A leucine on one of the target's helices sits in the middle of this site, with the edge of a β-sheet running alongside. The target is a [ribosomal protein bS18]-alanine N-acetyltransferase from Gemmatimonadota, possibly just one domain of it, and the binder is a 120-residue nanobody. All structures and outcomes here come from comparing computed models, and none has been measured.

Target sequence: MMQIENDSFSVPWSATTFQGLLRRSDADMIAAEREDRLVGYAIAWTVIDQAEIGNVAIDRAARGGGMGRLLVESMVERLRLRGVRECFLEVRESNTVAQELYRSCGFEAVGRRRGYYNEPVEDALVMRLRLAETA

Starting nanobody: QVQLQESGGGLVQPGGSLRLSCTASESISRIRLAGWYRQISGKERELVARIFAISGRTDYSDSVKGRFTITRDNTKNTVYLQMNSLKRGDTAVYYCNAVVLRGNILEDIWGQGTQVTVSS

In silico complex, binder last:
């Protein structure tokens, strides 16, 4: 996941400290700790019955252990328990590793946003997961 | 206070079988990932098998595929490793690992390790 790699590694905080920096009460965060240090997180925002996963970030040292899947699966379950029916995310078109992870978690591509990312400029693939369909 | 309790290790002949168990010792909210790692003497700890609690996805190292099977009992927070067709190269300390979600925090928990020795 490009956002995971690009976003995760300027934060030497504990998960508890990082959670305290969230600006919105409608946000959910799931964090991963190792030895009292933040090594990964996922953040999502919910409006009524729809959510957007805005960031999934993993410390480079924690990669390869299934942390990305763990964060995504745990966040999706949290959102399902909140009554969310659809979840969206954006991912760099070039980030095929993250796209494959998201597809394996049930997300499917539903759109594209041209020039969405910077440094470098790149299109985003918009992906959707439907939750709370018939159980 | 939360601990993982391994059992089932021991001495076994080549070609034999063992079943390892790992149970959380206290009430924990939920296990999200459980698995087994091993440390062969003189080497780094390596993944053996793991199971993702929500999806049920399993991963195995290439060295154990087809011989080892991981399963879990969701109602007891227990994970099992069935080890068949054991080889001398499987001799190691086997560690249970779990990742548990407490509130908003995923935390690794490790067992103390159990010795598996395939007789030489």
């Amino acid at each position: 996941m490009m956002q995971i790699e690009n976003d995760s590694f300027s934060v030497p905080w504990s998960a508890t400290t990082f959670q305290g920096l969230l600006r919105r009460s409608d946000a959910d965060m799931i964090a991963a700790e190792r030895e009292d240090r933040l090594v990964g997180y996922a953040i999502a925002w919910t409006v009524i019955d729809q959510a957007e996963i805005g960031n999934v970030a993993i410390d480079r040292a924690a990669r390869g252990g299934g942390m990305g899947r763990l964060l995504v699966e745990s966040m999706v379950e949290r959102l399902r328990l909140r009554g969310v029916r659809e979840c969206f995310l954006e991912v760099r078109e070039s980030n095929t590793v993250a796209q494959e992870l998201y597809r394996s978690c049930g997300f499917e591509a539903v759109g594209r946003r041209r020039g969405y990312y910077n440094e470098p400029v790149e299109d985003a693939l918009v992906m959707r997961l439907r939750l709370a369909e018939t159980a | 206070q939360v601990q993982l309790q391994e059992s089932g290790g021991g001495l076994v002949q080549p070609g034999g079988s063992l079943r390892l168990s790992c149970t959380a010792s206290e009430s924990i909210s939920r296990i999200r990932l459980a698995g087994w790692y091993r440390q062969i003497s003189g080497k780094e700890r390596e993944l053996v098998a793991r199971i993702f609690a929500i999806s049920g996805r399993t991963d195995y190292s290439d060295s154990v595929k087809g011989r080892f099977t991981i399963t879990r009992d969701n109602t007891k927070n227990t994970v099992y490793l069935q080890m068949n067709s054991l080889k001398r190269g499987d001799t190691a300390v086997y560690y249970c690992n779990a990742v548990v979600l407490r509130g908003n925090i995923l935390e690794d928990i490790w067992g103390q390790g159990t010795q598996v020795t395939v007789s030489s």

Numbering is sequential along each chain and follows no antibody scheme. That leucine is the target's L70, which the binder's R32, L33, V99 and L106 all touch at the start. CDR2 lies along the same helix, while CDR3 pairs its backbone with the target strand at A31 and E33. Each trial is made on the current lead and compared with it.

The first trial is R50S, predicted to be strongly unfavorable. The binder's R50, in CDR2, hydrogen bonds to the backbone of target G65, in the loop before the helix. With serine, the model cannot place the binder reliably. Serine is probably far too short to reach that backbone.

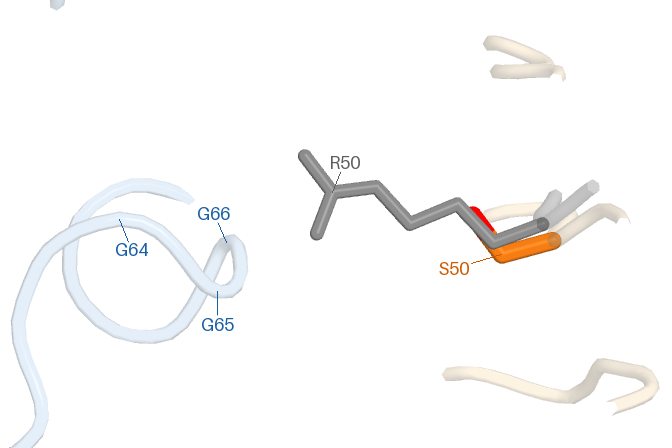
R50S near target G64, G65 and G66, with the old side chain in gray, the new one in orange and target residues in blue. These views use one predicted model apiece and draw its polar contacts as dashes; the text goes by what most predictions agree on, which may be fewer bonds.

With V99P, predicted affinity stays about level with the current lead. The binder's V99, in CDR3, rests against target L70, whereas proline meets target R24 and W45 in a different pose. The tie therefore says little about whether proline suits the original site, and valine stays.

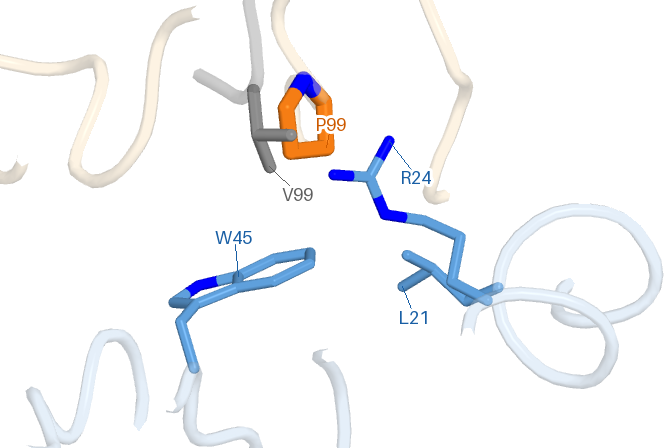
V99P with target L21, R24 and W45, the old binder overlaid on the new pose.

According to the model, L33W together with N104W sharply decreases binding. The binder's L33, in CDR1, touches target L70. Its N104, in CDR3, lies against target Q19, pairs backbones with A31 and hydrogen bonds to R78. No trustworthy pose survives the double swap. Either tryptophan could be too bulky, and this trial cannot separate them.

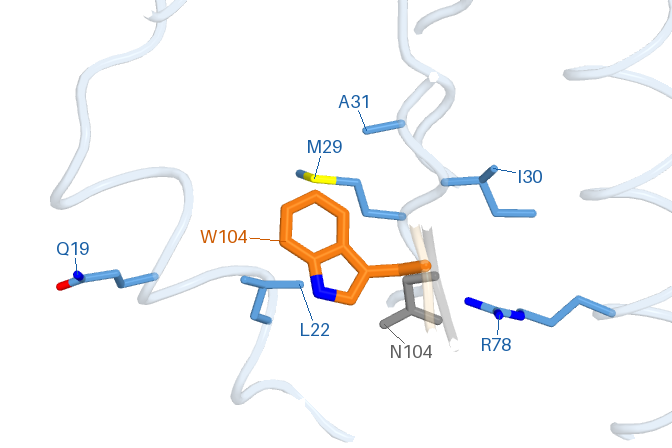
N104W among target Q19, L22, M29, I30, A31 and R78.

F52R comes out unfavorable in the prediction. The binder's F52, in CDR2, leans on target R69, and with arginine the binder's placement becomes uncertain. A likely reason is that the swap removes a flat ring and brings a positive charge up to another positive charge.

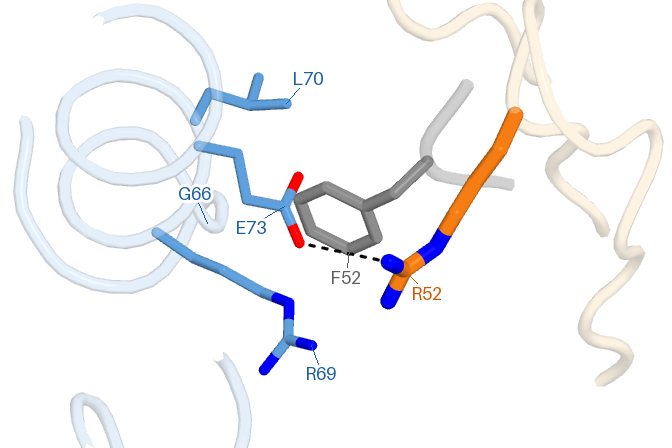
F52R facing target G66, R69, L70 and E73.

For N104S, computed affinity shows no real departure from the current lead. Serine keeps the backbone pairing with target A31 and the hydrogen bond to R78, and it also bonds to Q19 and the backbone of M29. A small polar residue seems enough here, but the extra bonds bring no gain, so asparagine stays.

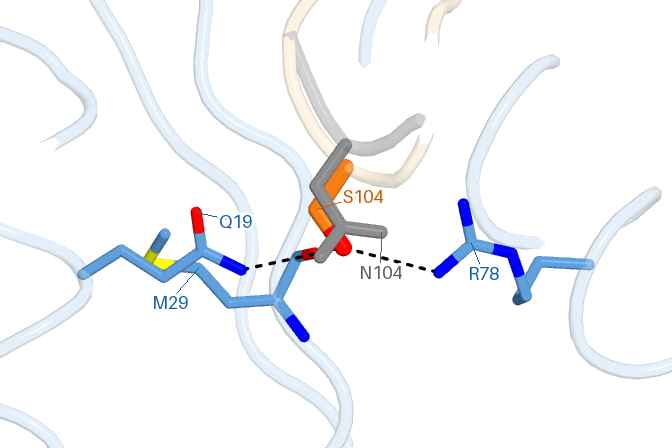
N104S beside target Q19, M29 and R78.

The model has L106F leaving binding essentially unaffected. The binder's L106 nestles among target I30, A32, L70 and L71, between strand and helix. Phenylalanine keeps these neighbors and reaches S74, but loses the backbone bond to target E33. Binder V99 also leaves L70, and binder E107 moves away from E33's like charge. The gains and losses may cancel, and leucine is retained.

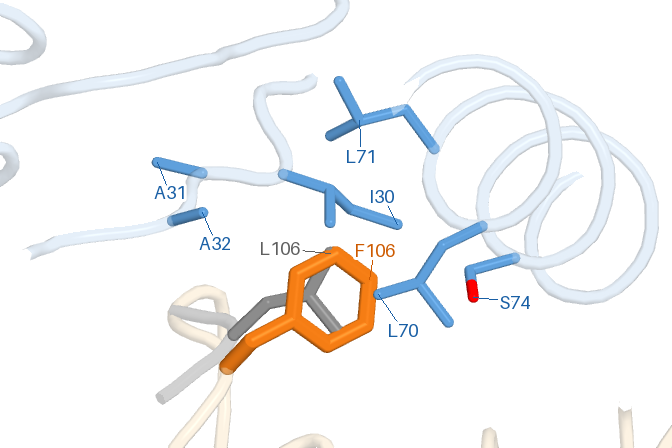
L106F among target I30, A31, A32, L70, L71 and S74.

I105G is predicted to be highly unfavorable. The binder's I105 touches target A15 and E33, and the glycine version finds no dependable pose. Glycine removes that packing and probably loosens the stretch of CDR3 that pairs with the target strand, whereas β-branched isoleucine favors an extended backbone.

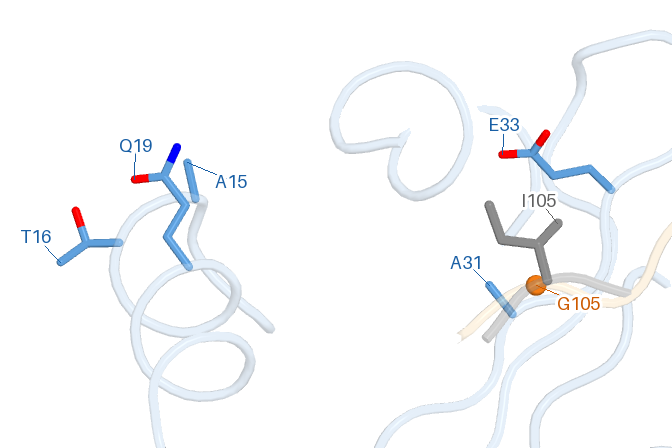
I105G near target A15, T16, Q19, A31 and E33.

Combining R50S with I105Q gives a steep decline in predicted affinity. The swaps replace the arginine that reaches target G65 and the isoleucine against A15 and E33, and the binder's position is left unresolved. R50S did as much alone, so we learn little about the glutamine.

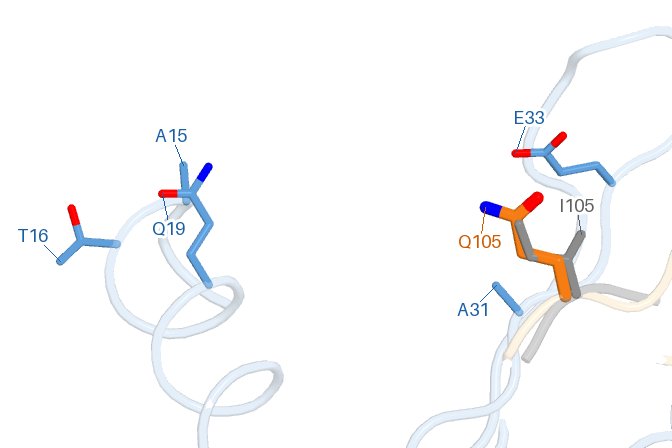
I105Q alongside target A15, T16, Q19, A31 and E33.

In the model, S55K decreases binding. The binder's S55, in CDR2, hydrogen bonds to target E73. Lysine might look like a natural partner for glutamate, yet it makes no lasting contact. Binder V99 and L106 pick up target M67 and binder D108 pairs backbones with E33, while binder I54 loses E77 and L101 loses I30. The short hydroxyl seems to fit this gap better than a long, flexible amine.

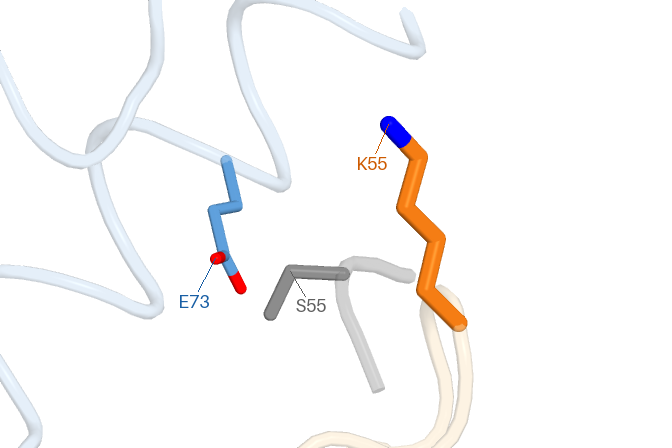
S55K next to target E73.

F52Y with A53L is favorable in the prediction. Where phenylalanine touched only target R69, tyrosine lies across G66, R69, L70 and E73. Binder position 53 has no persistent target contact as either alanine or leucine, and binder I54 and L101 lose E73 and I30, respectively. The broader ring contact is a plausible explanation, but leucine could be shaping CDR2, so the credit belongs to the pair. Both swaps enter the current lead.

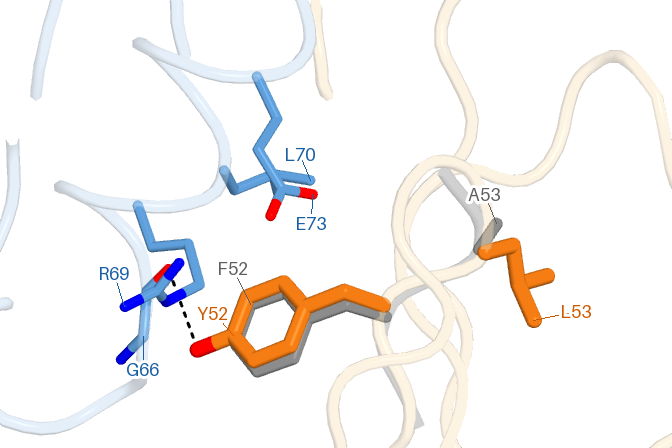
F52Y and A53L with target G66, R69, L70 and E73.

With L33F, computed affinity falls far below the current lead. Leucine sat against target L70, and phenylalanine leaves the model without a convincing pose. As with the earlier tryptophan, a rigid aromatic ring may need more room than the helix allows.

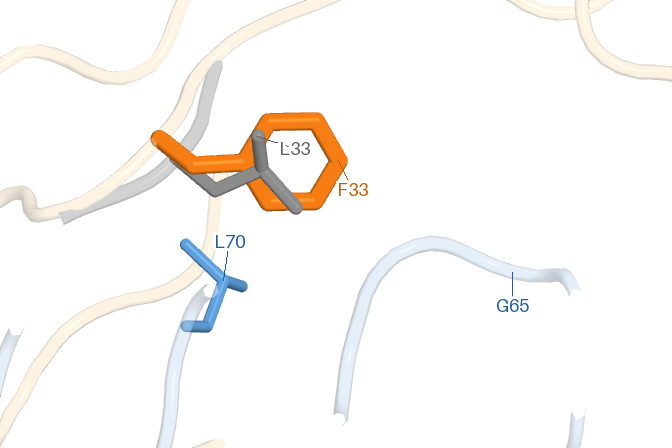
L33F close to target G65 and L70.

The model says I105E weakens binding. The binder's isoleucine touches target A15 in the current lead, while glutamate gives that up and sits near the negative charge of target E33. Binder L101 regains I30, but the lost nonpolar contact and the repulsion probably outweigh it.

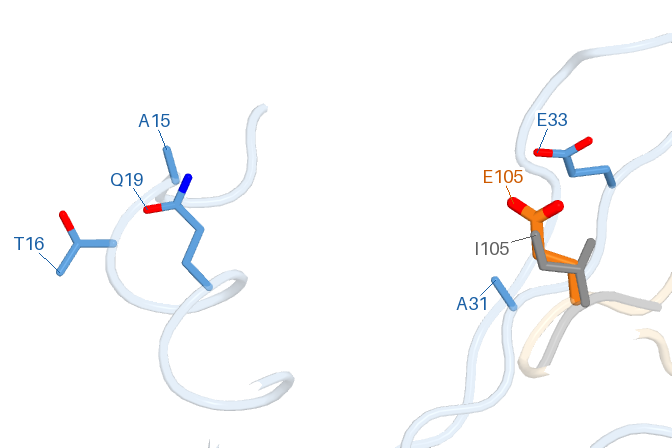
I105E near target A15, T16, Q19, A31 and E33.

N104Q plus L106I is predicted to be very unfavorable. Both binder positions pair backbones with the target strand, with N104 also bonding to R78 and L106 filling the pocket by L70 and L71. The variant cannot be docked with any certainty. Glutamine's extra length or isoleucine's branch near the backbone could upset the pairing, but neither is tested alone.

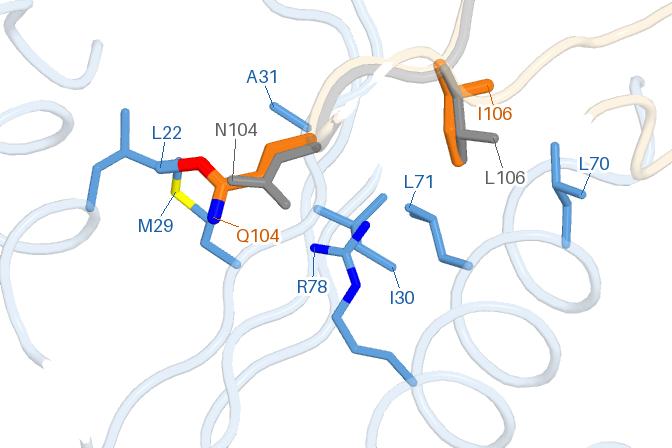
N104Q and L106I among target L22, M29, I30, A31, L70, L71 and R78.

For R50K with L106W, predicted affinity drops a long way. Binder R50 touches and bonds to target G65, binder L106 occupies its pocket, and with both replaced no credible pose emerges. Lysine keeps the charge but lacks arginine's reach and flat hydrogen-bonding head, while tryptophan may overfill a space that accepted phenylalanine. Either could be responsible.

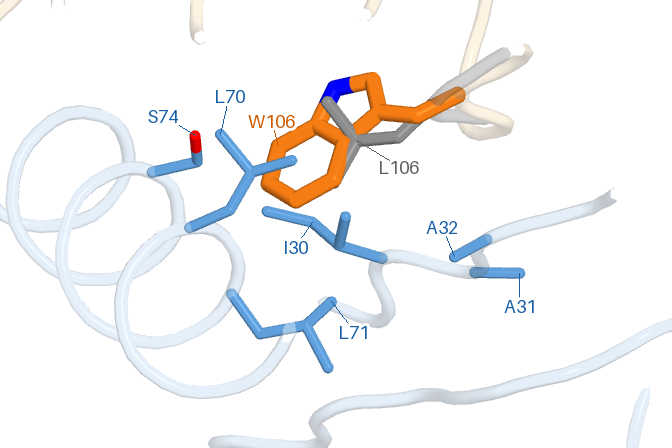
L106W among target I30, A31, A32, L70, L71 and S74.

According to the model, S55Q reduces binding. Glutamine brushes target E73 without making serine's hydrogen bond. Binder V99 and L106 gain target M67, and binder R32 loses L70. As with lysine, the longer side chain seems unable to reproduce that close-range bond.

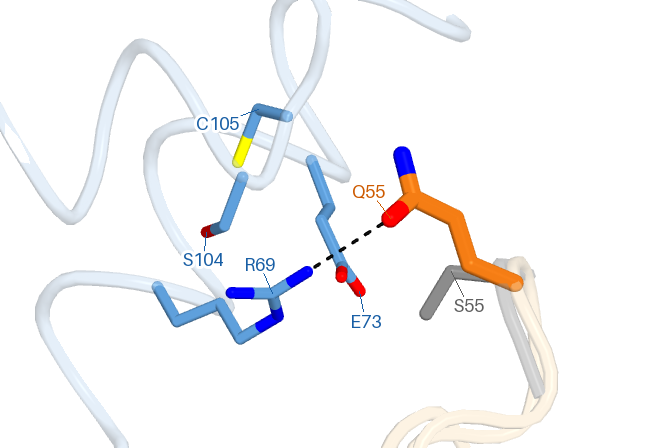
S55Q with target R69, E73, S104 and C105.

Y52F together with I105N is unfavorable by prediction. Phenylalanine holds target R69, L70 and E73 but loses G66, and asparagine trades the contact with A15 for a hydrogen bond to Q19. Binder I54 and L101 recover E73 and I30, while binder R32 leaves L70 and E107 moves away from E33. The result fits a preference for tyrosine, isoleucine or both, without telling us which.

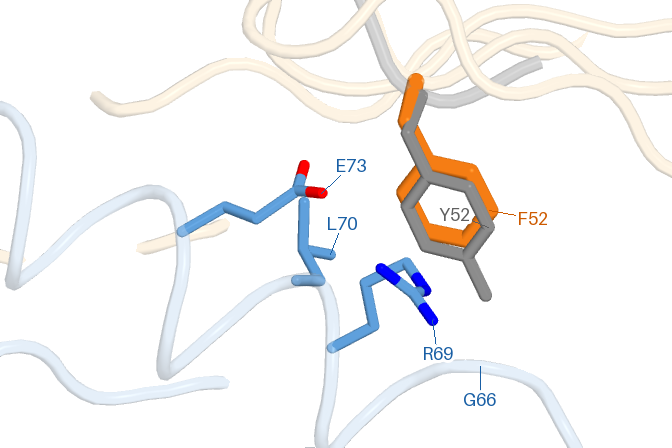
Y52F facing target G66, R69, L70 and E73.

With E107R, predicted affinity improves on the current lead. The binder's E107, in CDR3, sat close to target E33, acid beside acid. Arginine lies against E33 and forms a salt bridge with it. Turning repulsion into attraction is the likely reason for the gain, and the swap is carried forward.

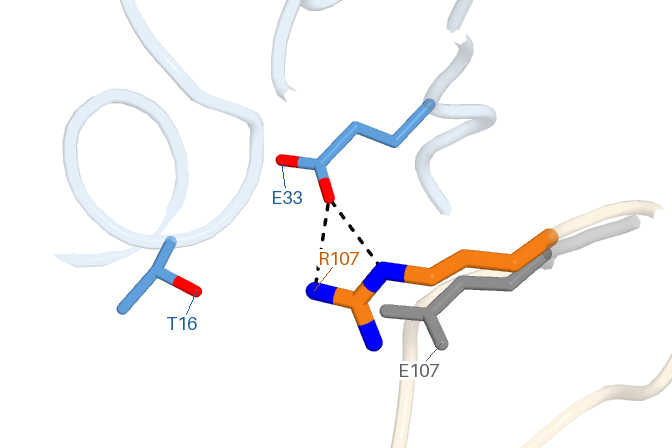
E107R beside target T16 and E33.

The model has L33A increasing binding. Alanine still touches target L70, although binder R32 loses L70 and binder Y52 loses E73. Those contacts do not explain the gain. Given how the aromatic variants fared, a small side chain may simply let the binder settle more comfortably against the helix. This swap is kept too.

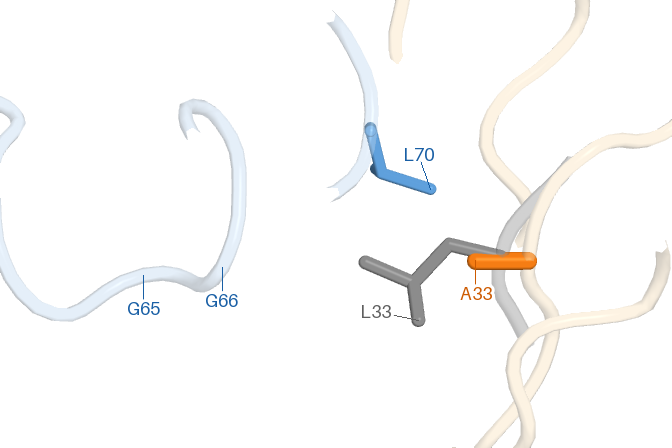
L33A near target G65, G66 and L70.

The best design overall carries L33A, F52Y, A53L and E107R, and is predicted to bind far better than the start, with a confidently modelled interface. In it, binder D108 also forms a salt bridge with target R34, and binder R57 bonds to the backbone of target S104 while remaining near the like charge of R69.

Final nanobody: QVQLQESGGGLVQPGGSLRLSCTASESISRIRAAGWYRQISGKERELVARIYLISGRTDYSDSVKGRFTITRDNTKNTVYLQMNSLKRGDTAVYYCNAVVLRGNILRDIWGQGTQVTVSS

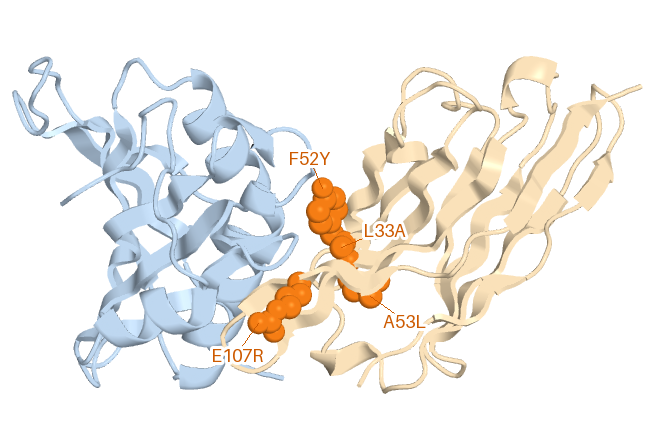
The whole final complex, with the target in pale blue, the binder in pale orange and the side chains that differ from the start as orange spheres.

Along the target's helix, the predictions favor a small residue at binder position 33 against L70, arginine at 50 reaching G65, an aromatic ring at 52 over R69 (best as tyrosine alongside leucine at 53), and serine at 55 bonding to E73. Along the strand, they favor preserving CDR3's backbone pairing, with asparagine or serine at 104, isoleucine at 105, leucine or phenylalanine in the hydrophobic pocket at 106, and arginine at 107 opposite target E33. They argue against aromatic bulk at 33, a short side chain at 50, arginine at 52, long side chains at 55, glycine at 105, and acidic residues facing the target's E33.